# Side-chain changes in a nanobody designed against an acyl-CoA dehydrogenase

Target, an acyl-CoA dehydrogenase from Burkholderiales (possibly a single domain): MLLEVLTPIAKSWPSEWCLEANSLAIQVHGGYGYTRDFPVEQYWRDNRLNMIHEGTHGIQGLDLLGRKVVMDGGAGLKLLATTIHHTIARAGQAAGLAEHGAALAAALQRLGAATQAAWSTGEPEDALANATPYLQAFGHVVLAWTWLEVALAAQAAAGQPAAFVQGKLQACRYFFAFELPKIDAWLGVVASRSAVCRDMQEDWF

Starting binder, a nanobody (VHH): QVQLQESGGGLVQAGGSLRLSCAASGSLDSDDAFGWYRQAPGKQREFVAISSDRRIEYAGSVKGRFTISRDNAKNTVYLQMNSLEPEDTAVYYCNVLKFFSQYWGQGTQVTVSA

Predicted complex (target, then binder):
Amino acid sequence: MLLEVLTPIAKSWPSEWCLEANSLAIQVHGGYGYTRDFPVEQYWRDNRLNMIHEGTHGIQGLDLLGRKVVMDGGAGLKLLATTIHHTIARAGQAAGLAEHGAALAAALQRLGAATQAAWSTGEPEDALANATPYLQAFGHVVLAWTWLEVALAAQAAAGQPAAFVQGKLQACRYFFAFELPKIDAWLGVVASRSAVCRDMQEDWF
Amino acid sequence: QVQLQESGGGLVQAGGSLRLSCAASGSLDSDDAFGWYRQAPGKQREFVAISSDRRIEYAGSVKGRFTISRDNAKNTVYLQMNSLEPEDTAVYYCNVLKFFSQYWGQGTQVTVSA
């Protein structure tokens, strides 16, 4: 169930992530293997069939917002949301990470409000009008959660060099300061149910 | 749209017990997550407990003393607080997570006297 929610993000996001992540995630050292309960790297690897060559980000956004959000009464989204909130709770007890936890909670709230606004008319055409920015925002929330989990693991890692730990903490701070705020613009479009793209006529090209 | 109303706060002697209740109205599913937070005067709001289908977590400072529970038939969440200490004095807030949206109650005051 959780995998079904994350699959559209994993299929679409890695191509953009590789451009940004090379400057942030280069410092991966051997302390963070594939033994985590929810390993981000494993999801990227398992779903990283060349997303540049797959269908468009629009198709993945439509699958996420049109099907995965409503599938089984939103059970997959509820599981994701509660999993993220458990991470936020742990972050609230970790030195220097409580503010990231608070930012992630606020981002999750905004994502939920935009999801609800997109579906507020009950018409699929209105809800799906802005699926691409929705996928981008959703992906950023998931990546912020992933960075918070990495930061928590880095602080708990015994025997790791201080430079390794500080590198992970700094990458987390970077994502929360520079990348996570971008969701506000994307979710603004989603919540507006803008018809600009939907109303485009073929003969205007 | 979920409205939350806490009750059960009050004044108690150190070592005593209280049970907080949080009645929810509106549309709730049985697998929605519930939590408790608290805020002491001059301090930031802090996590106390969260309960979801798969797990319950407590803040380290309350673990073993506090118990979160829920009654799905009544749409009510509880926080049983035992072995209360003066440091537990705070306004306690109920929290419900429905999808990605968080809903908060207005809070109930708990005061633990020495």
């Amino acid at each position: 169930m959780l995998l079904e929610v994350l699959t559209p993000i994993a299929k679409s996001w890695p191509s953009e992530w590789c451009l940004e992540a090379n400057s942030l995630a280069i410092q991966v050292h051997g302390g963070y293997g594939y033994t985590r309960d929810f390993p981000v790297e494993q999801y990227w690897r398992d779903n990283r069939l060349n997303m540049i060559h797959e269908g468009t980000h629009g198709i993945q956004g439509l699958d996420l917002l049109g099907r995965k959000v409503v599938m089984d009464g939103g059970a997959g989204l509820k599981l994701l949301a509660t999993t993220i909130h458990h991470t936020i709770a742990r972050a609230g007890q970790a030195a220097g990470l409580a503010e990231h936890g608070a930012a992630l909670a606020a981002a999750l709230q905004r994502l939920g409000a935009a999801t609800q606004a997109a579906w507020s008319t009950g018409e699929p055409e209105d809800a799906l009008a802005n699926a691409t920015p929705y996928l981008q925002a959703f992906g950023h929330v998931v990546l912020a959660w992933t960075w918070l989990e990495v930061a928590l693991a880095a602080q708990a890692a015994a025997g790791q060099p201080a430079a390794f730990v500080q590198g992970k903490l700094q990458a987390c701070r970077y994502f929360f300061a520079f990348e996570l705020p971008k969701i506000d613009a994307w979710l603004g479009v989603v919540a507006s149910r803008s018809a600009v793209c939907r109303d485009m006529q073929e003969d205007w090209f | 749209q979920v409205q939350l109303q806490e009750s059960g706060g009050g004044l108690v002697q150190a070592g005593g017990s209280l049970r907080l209740s949080c009645a929810a109205s509106g549309s709730l599913d049985s697998d929605d997550a519930f939590g408790w937070y608290r805020q002491a005067p001059g301090k930031q709001r802090e996590f106390v407990a969260i309960s979801s289908d798969r797990r319950i977590e407590y803040a380290g400072s309350v673990k073993g003393r506090f118990t979160i529970s829920r009654d799905n038939a009544k749409n009510t969440v509880y926080l049983q607080m035992n072995s209360l200490e003066p440091e537990d004095t705070a306004v306690y807030y109920c929290n419900v997570l429905k999808f990605f949206s968080q809903y908060w109650g207005q809070g109930t005051q708990v005061t633990v006297s020495a």

The site is mostly helical, spanning target residues Leu77 to Gln93 and a second stretch around Leu108 to Gly112, with Phe138 nearby. The binder's CDR1 loop forms salt bridges with target Lys78, CDR2 lies against Thr82, His85 and His86, and CDR3 reaches a hydrophobic patch around Leu77 and Leu108. Numbering is sequential along each chain and follows no antibody scheme.

All structures and effects here come from computational prediction, not measurement. Each candidate is one change to the current lead, initially the starting binder.

## Arg55Thr

Predicted affinity class for Arg55Thr: severely compromised. In CDR2, Arg55 lies against target His86 and hydrogen-bonds to it. The threonine candidate has no reliable pose, perhaps because its short side chain cannot reach as far. Arg55 stays.

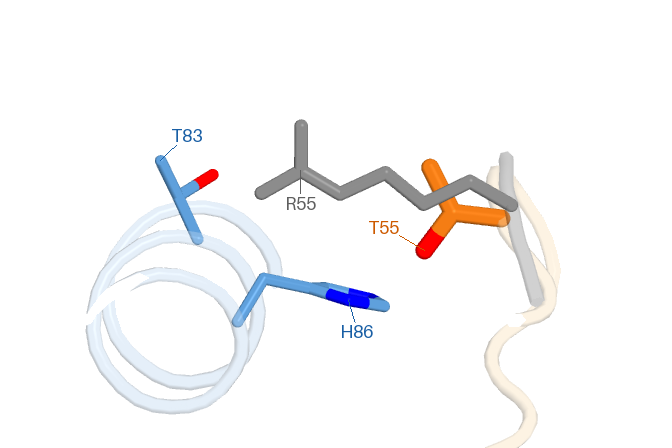
Arg55Thr, overlaid on the earlier pose near target Thr83 and His86, with the old side chain gray, the new one orange and target residues blue. In every panel, a dashed line is a polar contact in that particular model; the text counts only contacts that most of the models share.

## Ser101Pro

In our computational screen, Ser101Pro is predicted to weaken binding. Ser101 in CDR3 only grazes target Gln116, so lost contact hardly explains the result. The candidate cannot be placed with confidence; proline may restrict the loop's backbone unfavorably. Serine is kept.

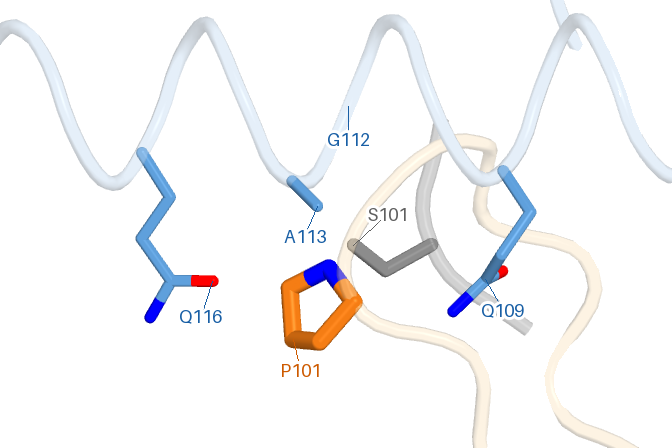
Ser101Pro, overlaid on the earlier pose near target Gln109, Gly112, Ala113 and Gln116.

## Ser52Asp

Once Ser52Asp is introduced, the modelled interaction persists essentially unaltered. This CDR2 serine touches target Thr82 and hydrogen-bonds to His86. Aspartate keeps only the Thr82 contact, suggesting that the hydrogen bond is dispensable here. The current lead stands.

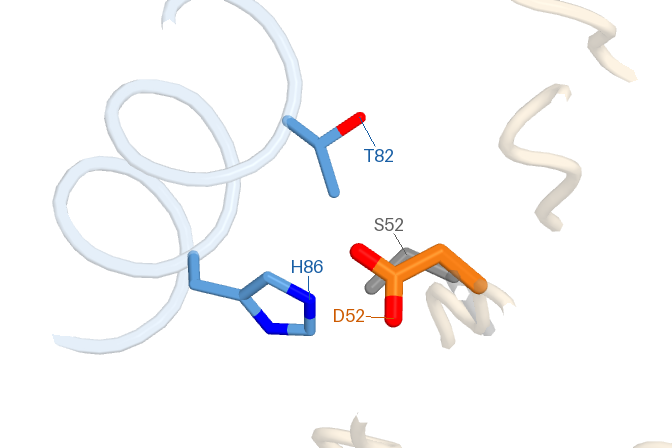
Ser52Asp with target Thr82 and His86.

## Phe99Leu

For Phe99Leu, the predicted direction of binding is sharply downward. Phe99 in CDR3 rests on target Leu77. Leucine is also hydrophobic, yet gives no dependable pose, and that contact alone does not explain why. The change is dropped.

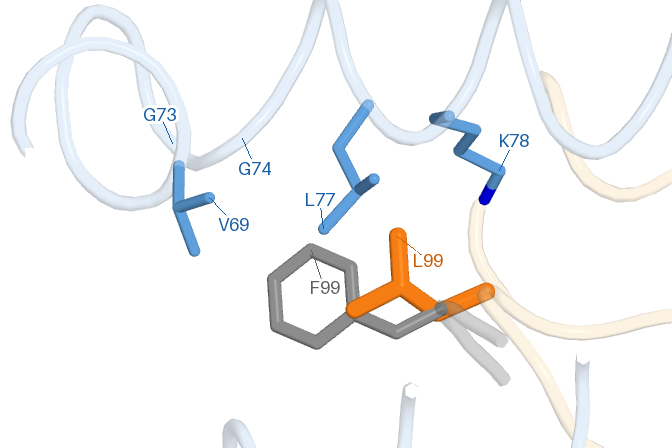
Phe99Leu with target Val69, Gly73, Gly74, Leu77 and Lys78.

## Arg54Trp

The binder with Arg54Trp is expected to bind more avidly than the current lead. Arg54 in CDR2 only brushes target Leu79, whereas tryptophan lies across Leu79, Thr83 and His86. Covering this helix face with a large nonpolar side chain probably outweighs the loss of binder Arg55's hydrogen bond to His86. This candidate becomes the current lead.

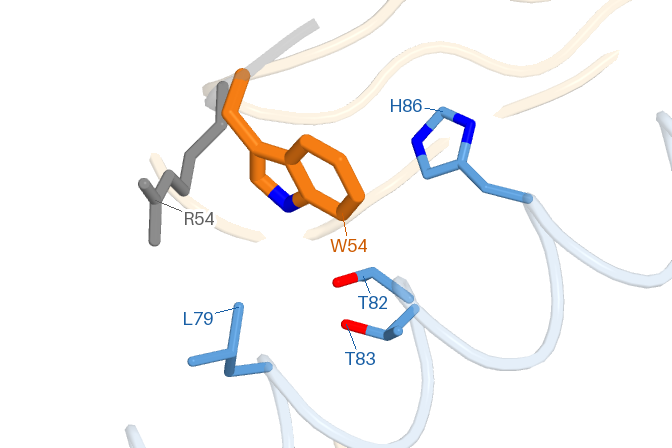
Arg54Trp with target Leu79, Thr82, Thr83 and His86.

## Ile50Pro

Predicted affinity class for Ile50Pro: severely compromised. Ile50, at the base of CDR2, sits against target His85 and His86. No credible pose emerges with proline, which offers less packing surface and may distort the supporting strand. Isoleucine stays.

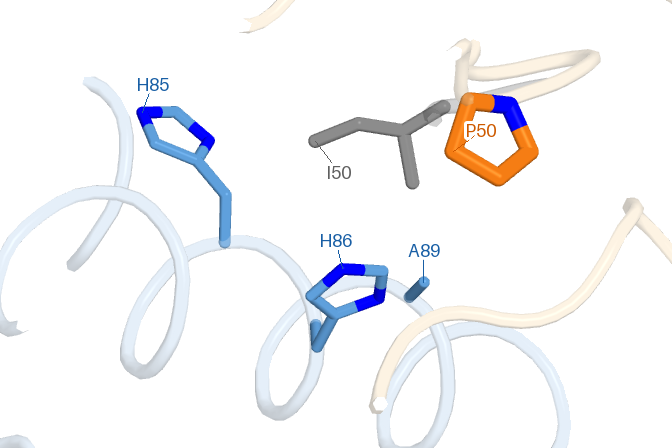
Ile50Pro, overlaid on the earlier pose near target His85, His86 and Ala89.

## Glu57Ile

Glu57Ile is predicted to weaken binding greatly. Glu57 in CDR2 contacts target His86, with Arg90 nearby. The isoleucine candidate's placement is uncertain; a branched hydrocarbon plausibly suits these polar neighbors less well than a carboxylate. It is set aside.

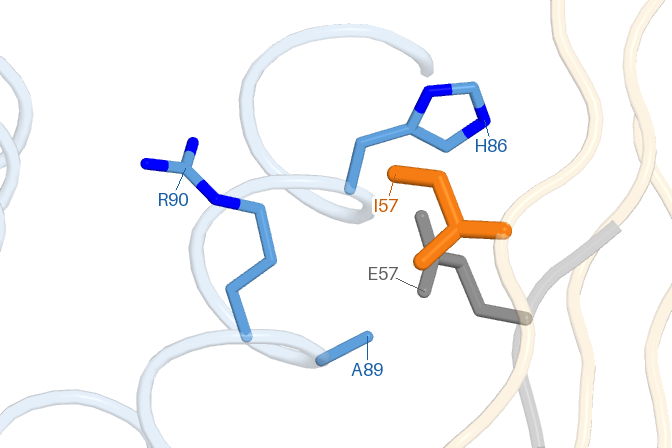
Glu57Ile with target His86, Ala89 and Arg90.

## Phe100Tyr

With Phe100Tyr, the modelled interaction weakens drastically. Phe100 in CDR3 nestles among target Leu77, Ala81, Leu108, Leu111, Gly112 and Phe138. Tyrosine adds just a hydroxyl, but no convincing pose remains. The pocket probably lacks room or a polar partner for that group. The current lead stands.

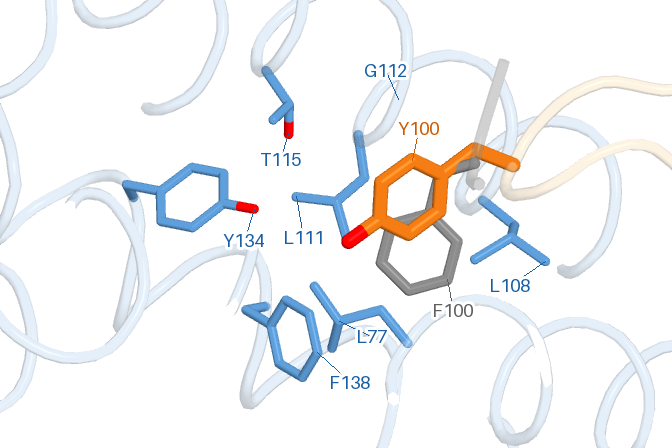
Phe100Tyr with target Leu77, Leu108, Leu111, Gly112, Thr115, Tyr134 and Phe138.

## Phe99Gln

For Phe99Gln, predicted binding moves neither up nor down appreciably. Phe99 now touches target Leu77 and Lys78, and glutamine retains only Lys78. An aromatic ring therefore seems unnecessary, although the contacts leave open why glutamine is tolerated when leucine, tried on the earlier lead, is not. Phe99 is kept.

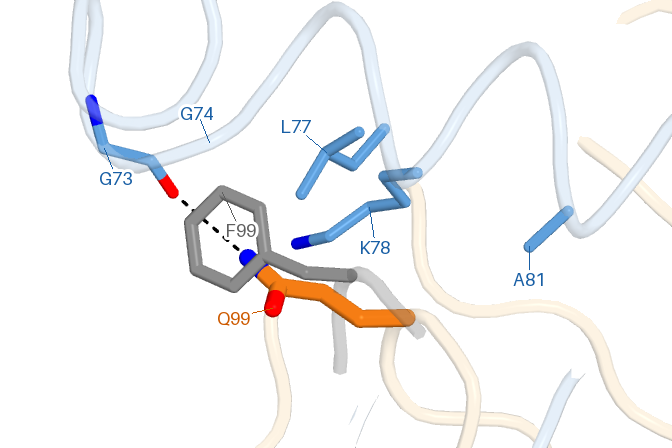
Phe99Gln with target Gly73, Gly74, Leu77, Lys78 and Ala81.

## Glu57His

The binder with Glu57His is expected to bind far less avidly than the current lead. In place of glutamate's contact with target His86, there is no trustworthy pose. Histidine is polar but, like isoleucine, lacks a negative charge, which may matter near target Arg90. The change is dropped.

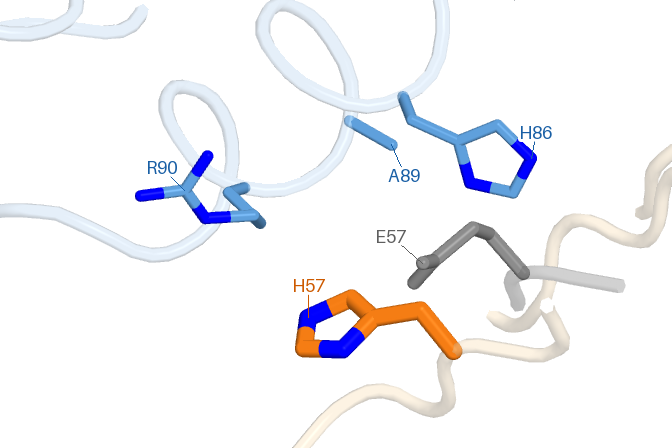
Glu57His with target His86, Ala89 and Arg90.

## Phe100Gly

Predicted affinity class for Phe100Gly: compromised. Glycine gives up the ring's pocket contacts and only skims target Leu108, Gln109, Gly112 and Ala113. Binder Phe99 picks up target Ala81, Leu108 and Leu111, while binder Leu97 loses Ala81. The neighboring ring appears to compensate only partly, and the current lead stands.

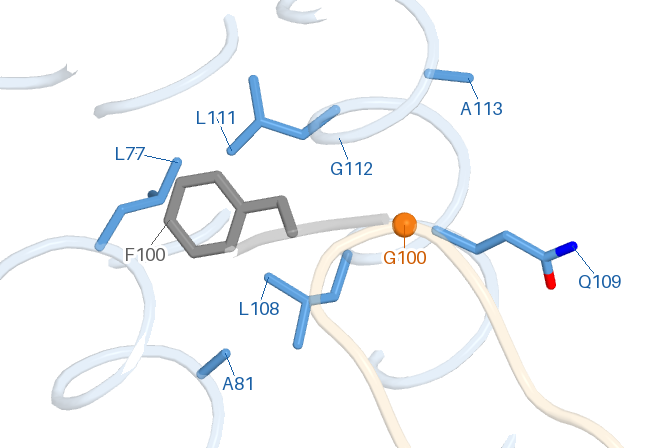
Phe100Gly with target Leu77, Ala81, Leu108, Gln109, Leu111, Gly112 and Ala113.

## Phe100Met

Phe100Met is predicted to strengthen binding. Methionine keeps phenylalanine's contacts with target Leu77, Leu108, Leu111 and Gly112, though not those with Ala81 and Phe138. The gain may reflect fit: a flexible nonpolar chain can fill space that glycine leaves empty, without tyrosine's rigid bulk or hydroxyl. Met100 joins Trp54 in the current lead.

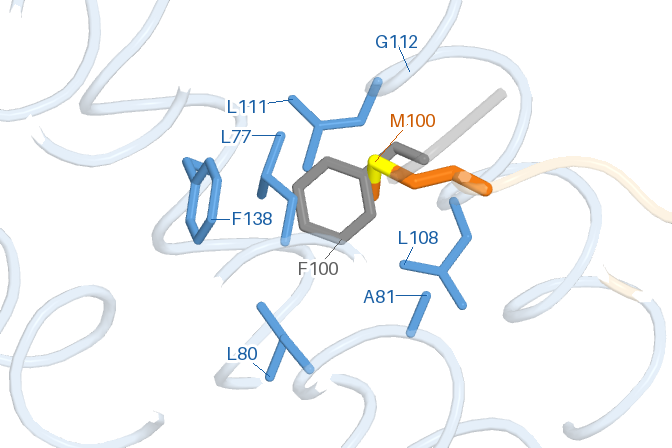
Phe100Met with target Leu77, Leu80, Ala81, Leu108, Leu111, Gly112 and Phe138.

## Glu57Asp

Once Glu57Asp is introduced, the modelled interaction strengthens. In the current lead, Glu57 touches target His86 and Arg90 and forms a salt bridge with the latter. Aspartate trades these for a hydrogen bond to His86. Given the isoleucine and histidine results, the position seems to favor a carboxylate, with the shorter one better placed. Asp57 is carried forward.

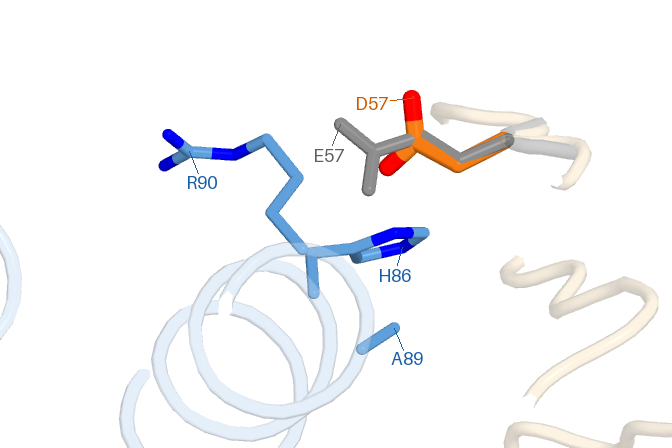
Glu57Asp with target His86, Ala89 and Arg90.

## Arg55Gly

For Arg55Gly, the predicted direction of binding is steeply downward. Arg55 still leans on target His86, though close to the like charge of Arg90. Glycine removes that potential repulsion but leaves no reliable pose. As with threonine, losing the long side chain's packing is a plausible cause. Arginine stays.

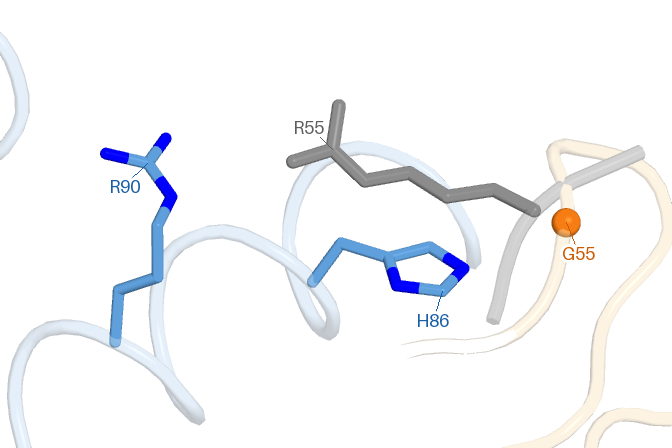
Arg55Gly, overlaid on the earlier pose near target His86 and Arg90.

## Tyr58Trp

The binder with Tyr58Trp is expected to bind about as avidly as the current lead. Tyr58 in CDR2 scarcely reaches target Gln93, and tryptophan makes no consistent contact. Binder Phe99 also loses touch with target Lys78. A larger ring seems to add nothing at this peripheral position, so tyrosine is kept.

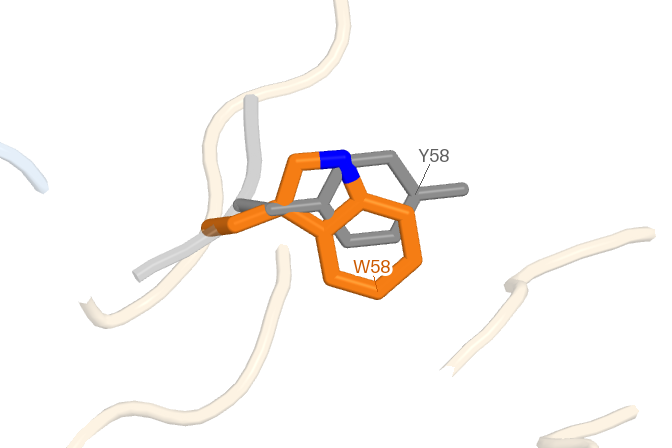
Tyr58Trp, with no target residue close enough to draw.

## Leu97Ala

Predicted affinity class for Leu97Ala: improved. Leu97 in CDR3 contacts target Ala81, Thr82 and His85, while alanine keeps only His85. Elsewhere, binder Phe47 gains target Gly92, Ile50 gains Ala89 and Asp57 gains Arg90, whereas Phe99 loses Gln116 and Met100 loses Ala81. Removing bulk may let the framework and CDR2 settle closer to the helix. Ala97 enters the current lead.

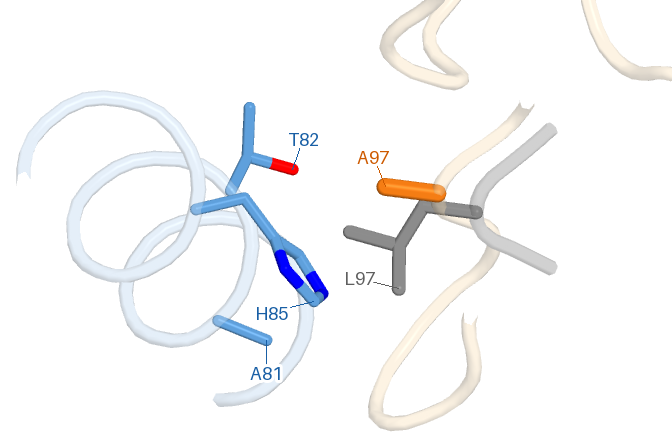
Leu97Ala with target Ala81, Thr82 and His85.

## Ser52Gln

Ser52Gln is predicted to weaken binding greatly. Ser52 touches and hydrogen-bonds to target His86; glutamine instead lies on Thr82 and bonds to its backbone. Binder Ile50 loses both target histidines, and binder Asp32 loses its salt bridge to Lys78. Since the shorter aspartate is tolerated, glutamine's length probably pushes the surfaces out of register. Serine stays.

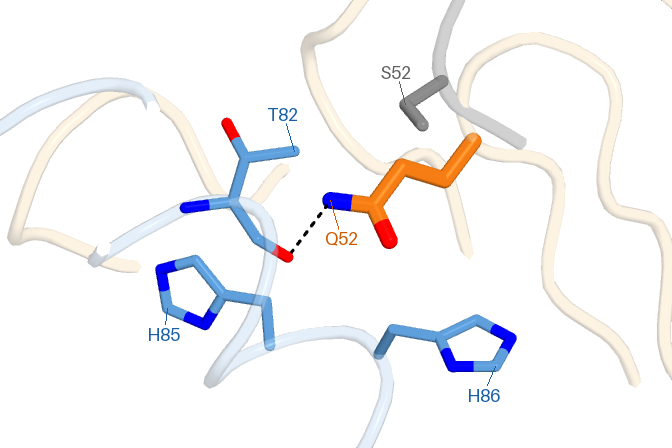
Ser52Gln with target Thr82, His85 and His86.

## Trp54Met

With Trp54Met, the modelled interaction is about the same. Methionine retains tryptophan's contacts with target Leu79, Thr82 and Thr83 but not His86, and binder Gln102 loses target His85. Nonpolar coverage thus seems to matter more than an aromatic ring. Trp54 is kept.

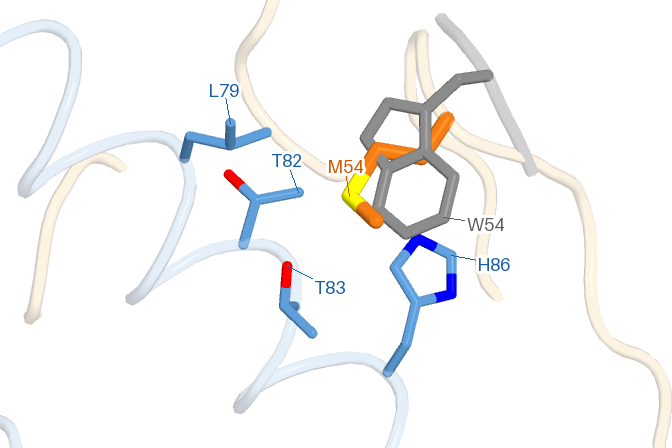
Trp54Met with target Leu79, Thr82, Thr83 and His86.

## What this target wants from a binder

The best design combines Arg54Trp, Glu57Asp, Leu97Ala and Phe100Met. It has a confidently modelled interface and is predicted to bind far better than the starting binder.

Final sequence: QVQLQESGGGLVQAGGSLRLSCAASGSLDSDDAFGWYRQAPGKQREFVAISSDWRIDYAGSVKGRFTISRDNAKNTVYLQMNSLEPEDTAVYYCNVAKFMSQYWGQGTQVTVSA

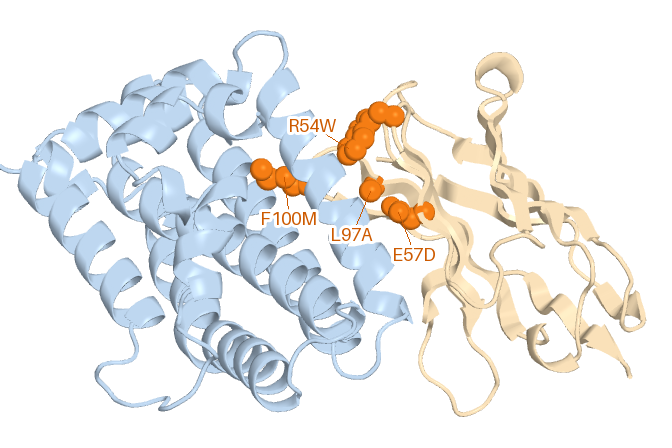
The final complex, with the target pale blue, the binder pale orange and side chains that differ from the start as orange spheres.

The predictions favor two nonpolar anchors: tryptophan or methionine at binder position 54, over target Leu79, Thr82 and Thr83, and methionine at 100, against target Leu108, Leu111, Gly112 and Phe138. Around target His85 and His86, they favor Ile50, a short side chain at 52, the long Arg55, a short carboxylate at 57 and a small residue at 97.

Binder Asp29, Asp31 and Asp32 pair with target Lys78, and framework Phe47 and Gly60 hold the Ala89 to Gln93 end of the helix. These positions are not varied, so their importance is inferred from the models alone.

The predictions disfavor proline at 50 or 101, glutamine at 52, threonine or glycine at 55, isoleucine or histidine at 57, leucine at 99, and tyrosine or glycine at 100. Overall they favor fit over size, since three of the four retained changes make a side chain smaller.